Designing a minibinder against a Lactobacillales S24/S26 peptidase-domain protein

The target is a peptidase S24/S26A/S26B/S26C domain-containing protein from Lactobacillales.

Target sequence: MIQRDPTKPRAIELTVLGLEAIGVQQESIPMLGTVTAGEPILAVEEASDFFPIPPNLTTQDGQLFMLTIRGESMINAGILDGDQVIVRKQDSAENGDIVIAMTEEEEATCKRFYKEKDHIRLQPENDFMEPIILPIVKILGEVVGLYRHF

Starting binder sequence: DDDDDDISGIYLIMIGDNYYVEFEFNGVDYFLKITKDQYEKLEEEAELARYDKDGRDKLYLYILKIIAENQ

Modelled complex:
């Protein structure tokens, strides 16, 4: 089985676009897969789990989706392995935003975003990890919150 | 015998600079806004609760305190 078919829309994009196409405001947040260090892309999966939209979050600035975090690259930002982050779909970021970004190897990553003079710096929030330096980056969205289950 | 039946389904939630805890207590669902200090305390207590009953008792008592403070 092909892990990902690059000629087809990702499940995340299709799910969000489908809601907007029928003119229905988003009423819940779909869980669309897992972000792992070293994996090339978000898991393609029809949404089967949904979460309520927390108070003080809105879809006016963009549709929301959720991903499960794997790894420790953002521990200093309080994002731990297993956390379910809430992502607002957007194509751009401001300095200091925590983003979900795609690398050239088609791997999703969660990092703090900085636009610097001649490059983008994707900064881990972990004292033992090095930043990723890229001339350009594809932003999937901004992390705006998280759920952690005990 | 135990306090597990009283509190379950604990989620810590962070939205920007806003913090919340969600749980079920005696069949009632709670979704409570908390301070950053309370969030960090719950992180610590929930981690300790994984290892022993004393940690779980402290977590339970702390959640009850939060319930009382939100009334």
């Amino acid at each position: 089985m092909i892990q990902r078919d690059p000629t087809k829309p990702r499940a995340i994009e299709l799910t969000v676009l489908g809601l907007e196409a029928i003119g229905v405001q988003q009423e819940s947040i779909p869980m669309l897969g897992t972000v792992t260090a070293g994996e090339p892309i978000l898991a393609v999966e029809e949404a089967s789990d949904f979460f309520p939209i927390p108070p003080n979050l809105t879809t006016q600035d963009g549709q929301l989706f959720m991903l499960t975090i794997r790894g420790e690259s953002m521990i200093n930002a309080g994002i731990l392995d297993g956390d379910q982050v809430i992502v607002r779909k957007q194509d751009s970021a401001e300095n200091g935003d925590i983003v979900i970004a795609m690398t050239e190897e088609e791997e999703a990553t969660c990092k703090r975003f900085y636009k610097e003079k001649d490059h983008i710096r994707l900064q881990p929030e972990n004292d033992f990890m090095e930043p990723i330096i890229l001339p350009i980056v594809k932003i999937l969205g901004e992390v705006v919150g998280l759920y952690r289950h005990f | 015998d135990d306090d597990d039946d009283d509190i379950s389904g604990i989620y810590l939630i962070m939205i920007g600079d806003n913090y919340y805890v969600e749980f079920e207590f005696n069949g009632v669902d709670y979704f409570l806004k908390i301070t950053k200090d309370q969030y960090e305390k719950l992180e610590e207590e929930a981690e300790l609760a994984r290892y022993d009953k004393d940690g779980r008792d402290k977590l339970y008592l702390y959640i009850l305190k939060i319930i009382a403070e939100n009334q």

All structures and binding effects described here are predicted by computation, not measured in a laboratory.

1. The binder replacement p.Tyr20Val probably weakens binding, according to the prediction. Tyrosine, on the binder's second strand, hydrogen-bonds to target Asn56. Valine cannot make that bond and rests against target Pro54 instead, while the binder shifts its pose. A short, branched side chain may be a poor substitute for a ring beside this target loop. The starting design remains the running best.

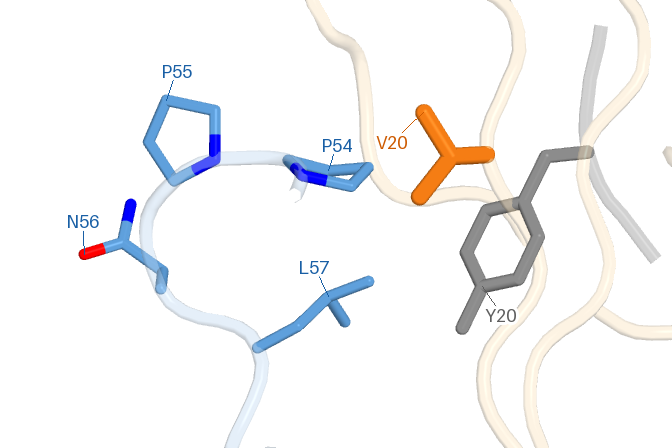
Binder p.Tyr20Val beside target Pro54, Pro55, Asn56 and Leu57, with the old side chain gray, the new one orange and target residues blue. Here and below, any dashes link polar atoms that lie close in one sampled model; some don't hold up in repeat predictions, and the text doesn't count them.

2. Taken on its own, p.Met14Val appears binding-neutral in the model. Either residue, on the binder's first strand, touches target Leu146 and shares a backbone hydrogen bond with it. Such strand pairing uses main-chain atoms, which may be why the side chain can change. Methionine stays.

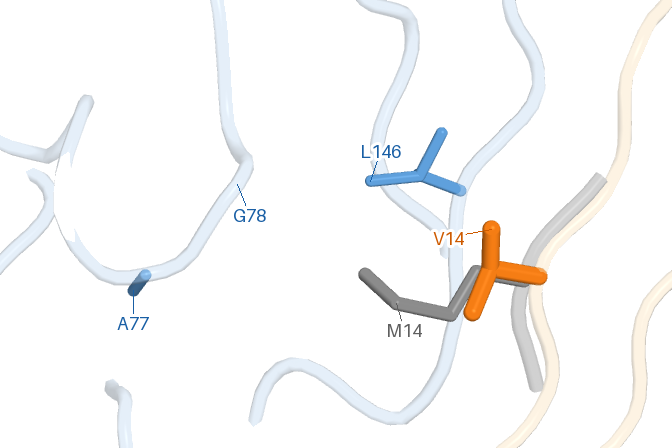
Binder p.Met14Val with target Ala77, Gly78 and Leu146.

3. In the calculations, p.Ala46Val appears to compromise binding. Both residues lie against target Phe150 from the binder's first helix, and binder Phe31 gains a contact with target Pro54, so no lost contact explains the result. Valine may be too bulky here, and its branching also suits helices less well. Alanine stays.

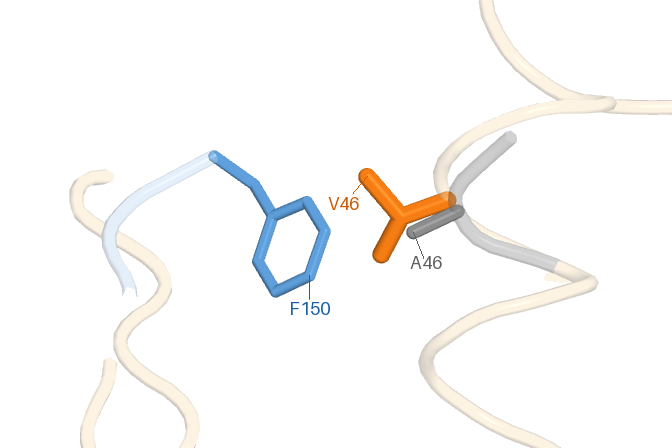
Binder p.Ala46Val near target Phe150, with the old binder laid onto the new pose.

4. The predicted effect of p.Glu47Asp on binding is essentially nil. Neither acid holds a steady contact with the target from this helix position, so shortening the side chain while keeping its charge has little to disturb. The running best is unchanged.

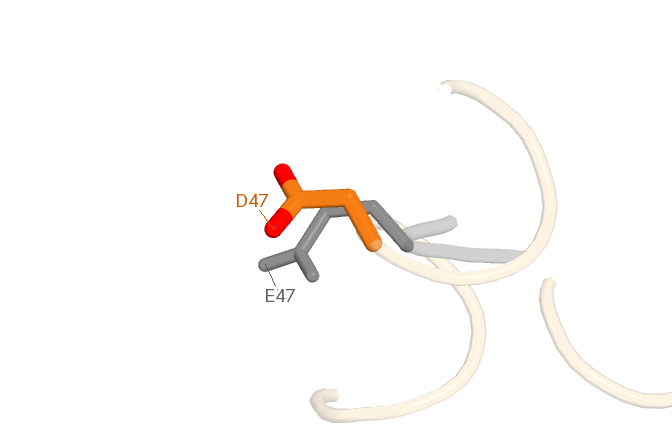
Binder p.Glu47Asp, with no target residue close enough to draw.

5. With p.Ile13Val, the modelled binder probably holds the target about as tightly. Valine keeps isoleucine's contact between the first strand and target Tyr147. The pose shifts, and binder Glu22 forms a salt bridge with target Arg10, without net benefit. Isoleucine's extra methyl group seems to contribute little, and the replacement is not carried forward.

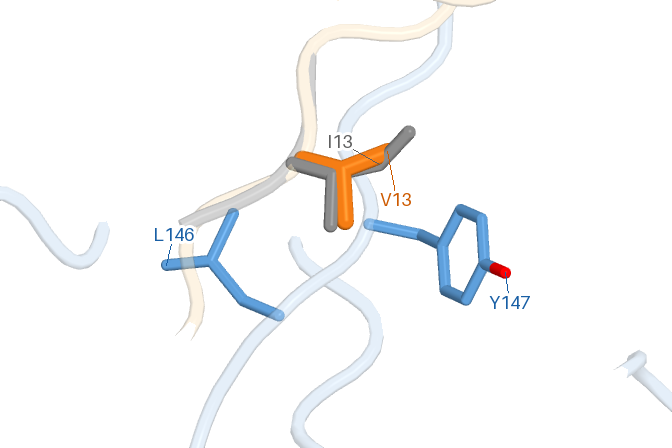
Binder p.Ile13Val near target Leu146 and Tyr147, with the old binder laid onto the new pose.

6. By itself, p.Gly9Ser appears to make little difference to predicted binding. Glycine and serine alike only graze target His149 from the loop before the binder's first strand. Binder Tyr11 loses its contact with target Arg148, apparently at little cost. Glycine stays.

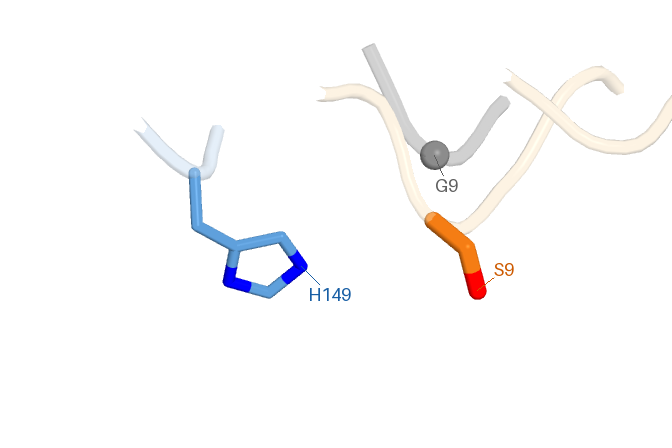
Binder p.Gly9Ser beside target His149.

7. In the modelling, p.Phe31Tyr appears neutral. Phenylalanine, on the binder's third strand, lies against target Pro55, and tyrosine touches Pro54 as well. Aromatic faces pack well against proline rings, and both side chains offer one, which may explain the tie. The starting design is still the running best.

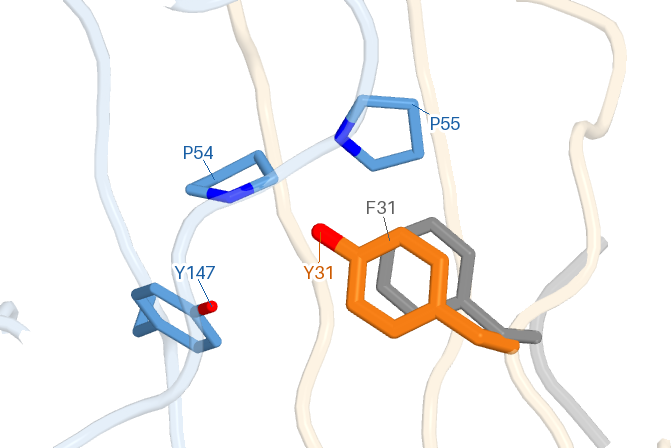
Binder p.Phe31Tyr with target Pro54, Pro55 and Tyr147.

8. The computed effect of p.Gly16Tyr on binding is favorable. Glycine, in the loop after the first strand, offers only a backbone hydrogen bond to target Val144. Tyrosine keeps that bond and lays its side chain against the valine, plausibly burying more nonpolar surface. The pose also shifts: binder Ile15 moves from target Pro54 to Ile86, and binder Tyr20 trades its hydrogen bond with target Asn56 for one to the Pro55 backbone, while settling against Pro54. These rearrangements may contribute too. This variant becomes the running best.

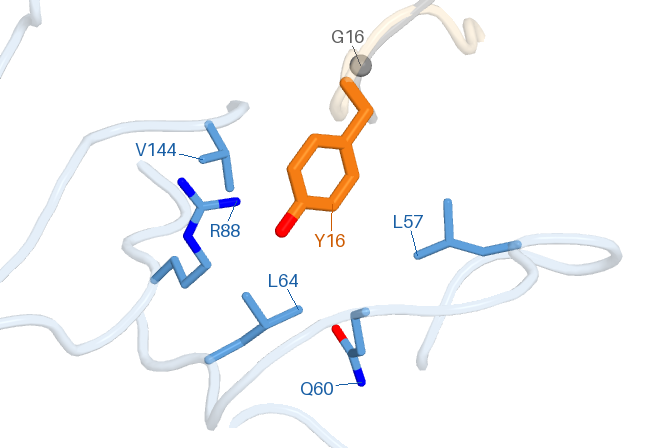
Binder p.Gly16Tyr near target Leu57, Gln60, Leu64, Arg88 and Val144, with the old binder laid onto the new pose.

9. Modelling suggests that p.Glu47Met probably leaves binding about as tight. Glutamate now brushes target Phe150, and methionine makes fuller contact with the ring. Although methionine is a good partner for aromatic groups, an added contact evidently need not bring a gain. Glutamate stays.

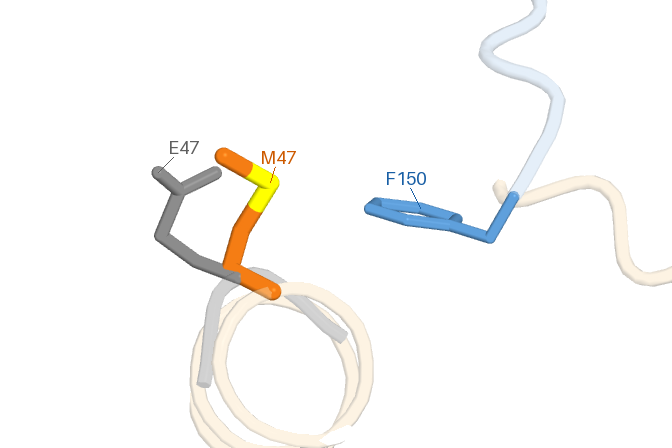
Binder p.Glu47Met beside target Phe150.

10. Considered alone, p.Phe31Met appears binding-neutral in the prediction. Methionine keeps phenylalanine's contacts with target Pro54 and Pro55 and extends to Pro52. As the pose shifts, binder Tyr30 meets target Leu14, while binder Ile10 no longer rests on target Phe150. A flexible nonpolar chain seems able to stand in for the ring. The running best keeps phenylalanine.

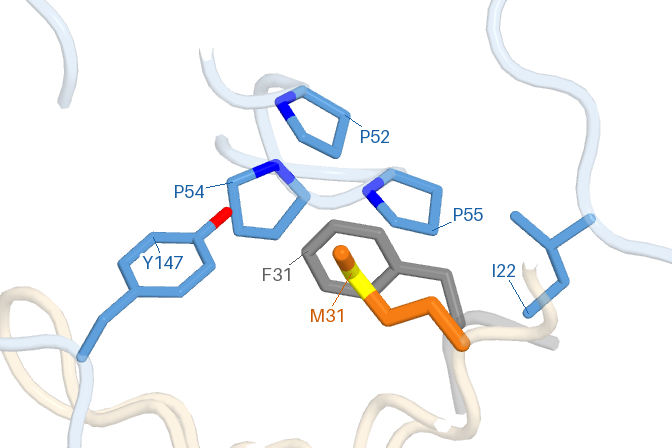
Binder p.Phe31Met near target Pro52, Pro54, Pro55 and Tyr147, with the old binder laid onto the new pose.

11. According to the calculations, p.Ile13Leu appears to boost binding. Isoleucine touches only target Tyr147, whereas leucine also reaches Phe51 and Pro54. The two are the same size, but leucine branches farther from the backbone, which probably fits this hydrophobic patch better. Binder Glu22 and Lys33 also gain hydrogen bonds, to target Tyr147 and the Asn56 backbone respectively, although binder Met14 loses its packing with target Leu146. This variant, carrying both Leu13 and Tyr16, becomes the running best.

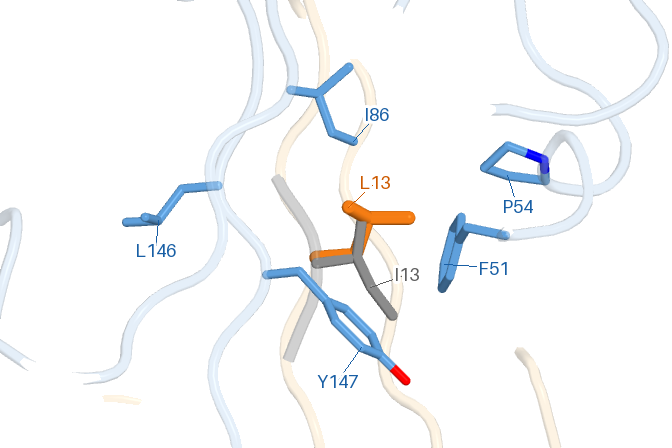
Binder p.Ile13Leu with target Phe51, Pro54, Ile86, Leu146 and Tyr147.

12. The predicted effect of p.Phe31Glu on binding is strongly unfavorable. Phenylalanine covers target Phe51, Pro54 and Pro55, while glutamate retains only Pro55. The pose shifts, pulling binder Leu13 off target Phe51 and binder Ile15 off target Ile86, and contacts regained elsewhere do not compensate. Since tyrosine and methionine are tolerated here, the likely problem is a charged group, costly to strip of water, facing a nonpolar surface. Phenylalanine stays.

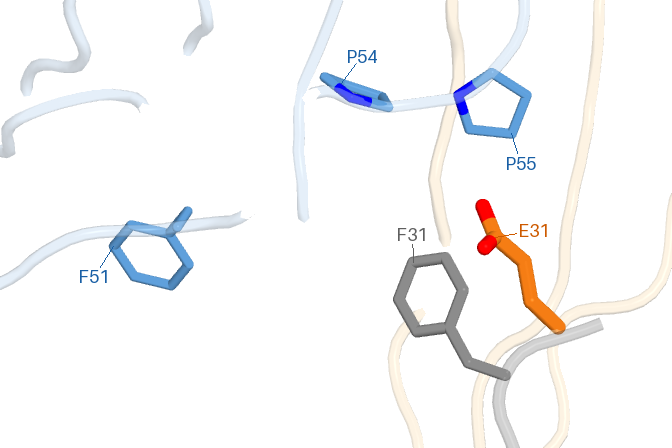
Binder p.Phe31Glu with target Phe51, Pro54 and Pro55.

13. Probably, p.Ala46Gly leaves the modelled grip on the target much as it is. Without alanine's methyl group, the position scarcely reaches target Phe150, and binder Tyr20 and Phe31 lose their contacts with target Pro55. Read alongside valine, this suggests that the site tolerates lost bulk better than added bulk. The running best keeps alanine.

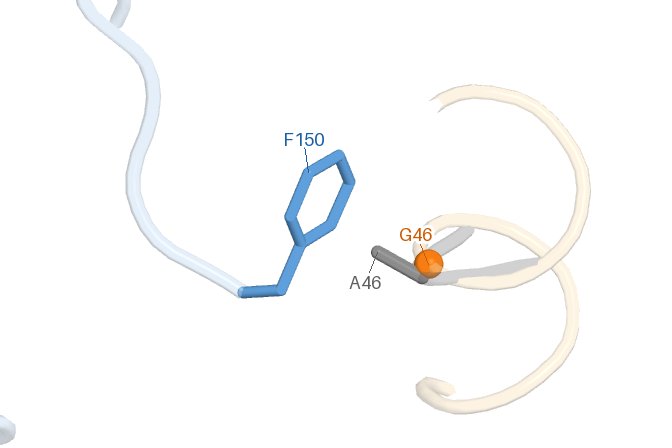
Binder p.Ala46Gly near target Phe150, with the old binder laid onto the new pose.

14. On its own, p.Glu45Leu appears neutral for computed binding. Neither side chain makes lasting contact with the target from this helix position, so the added hydrophobicity finds no partner there. The hydrogen bond from binder Lys33 to the target Asn56 backbone disappears without evident penalty. Glutamate stays.

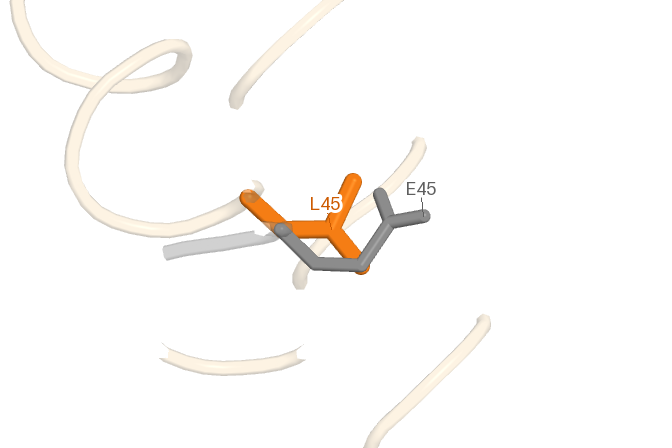
Binder p.Glu45Leu, with no target residue near enough to show.

15. In the model, p.Tyr20Phe appears to leave binding about level. Tyrosine touches target Pro54 and Pro55 and hydrogen-bonds to the Pro55 backbone, whereas phenylalanine keeps only the Pro54 contact. The hydroxyl therefore seems dispensable. The earlier loss with valine may reflect the missing ring more than the missing bond, though that variant has a different background. Tyrosine stays.

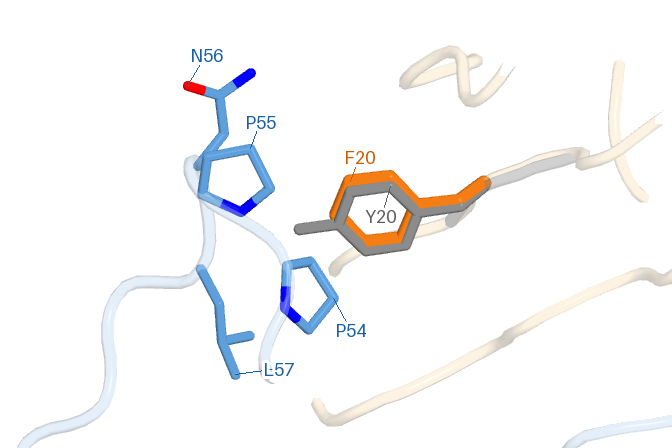
Binder p.Tyr20Phe beside target Pro54, Pro55, Asn56 and Leu57.

16. For p.Glu43Lys, the computed effect on binding is negligible. Glutamate, on the first helix, forms a salt bridge with target Arg148, while lysine gives this up and lies against target Phe150. Either the bridge is worth little, as is common for exposed charge pairs, or the new packing offsets its loss. The running best is unchanged.

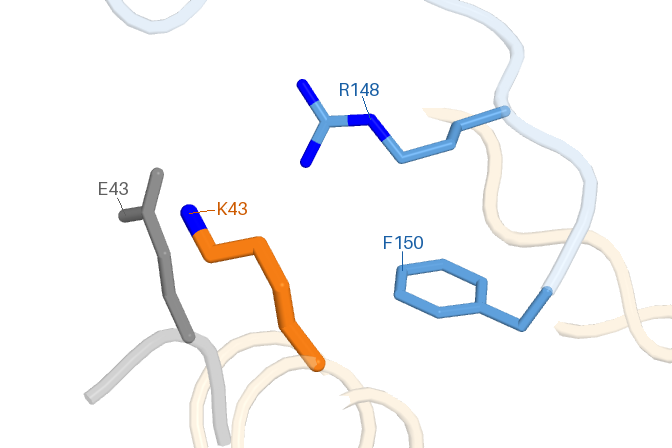
Binder p.Glu43Lys with target Arg148 and Phe150.

17. The prediction is that p.Leu13Phe probably loosens the binder's hold. Phenylalanine keeps leucine's contacts with target Phe51, Pro54 and Tyr147 and adds Ile86, but binder Tyr20 and Phe31 come away from target Pro55. Those same losses are tolerated with p.Ala46Gly, so the contacts alone do not explain the decline. The rigid ring may crowd a space that suits leucine. Leucine stays.

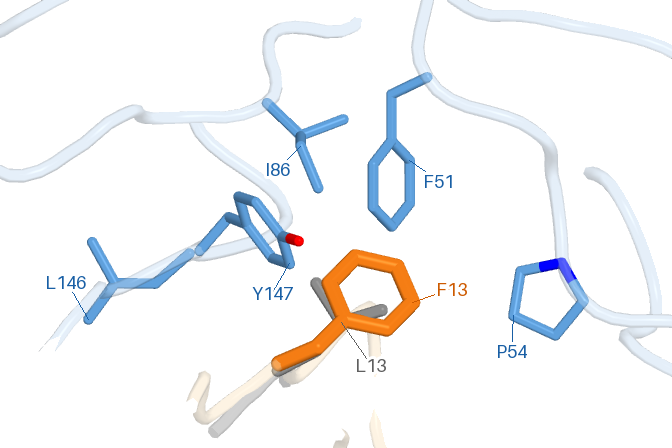
Binder p.Leu13Phe with target Phe51, Pro54, Ile86, Leu146 and Tyr147.

The best design overall is variant 11, which combines p.Gly16Tyr and p.Ile13Leu. It is predicted to bind far better than the starting design, and its interface is modelled with confidence.

Final binder sequence: DDDDDDISGIYLLMIYDNYYVEFEFNGVDYFLKITKDQYEKLEEEAELARYDKDGRDKLYLYILKIIAENQ

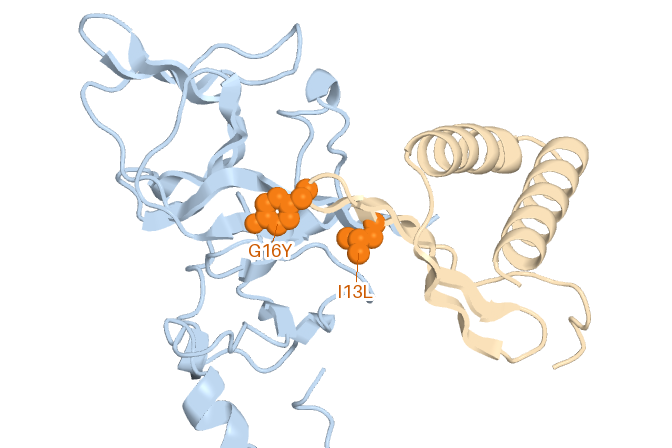
The final complex, with the target pale blue, the binder pale orange and the side chains that differ from the start shown as orange spheres.

For this target, the predictions favor a binder that pairs a strand with the target's C-terminal segment. Backbone hydrogen bonds join binder Ile10, Leu12, Met14 and Tyr16 to target Phe150, Arg148, Leu146 and Val144, respectively. Along this strand, binder Tyr11 lies against target Tyr147 to His149, and binder Ile15 against target Leu57, Ile86 and Gly145, although neither position is varied here.

Around that pairing, the predictions favor well-fitted nonpolar packing. Binder position 13 does best with leucine against target Phe51, Pro54 and Tyr147, and position 16 prefers tyrosine to glycine against target Val144. Near target Pro54 and Pro55, binder position 31 needs a large, mainly hydrophobic side chain, and position 20 seems to want an aromatic ring. Binder position 46 should stay small beside target Phe150. The tested changes at binder positions 9, 14, 43, 45 and 47 matter little, even when a salt bridge is lost. The choices the predictions warn against are valine at binder position 20 or 46, phenylalanine at 13 and, above all, glutamate at 31.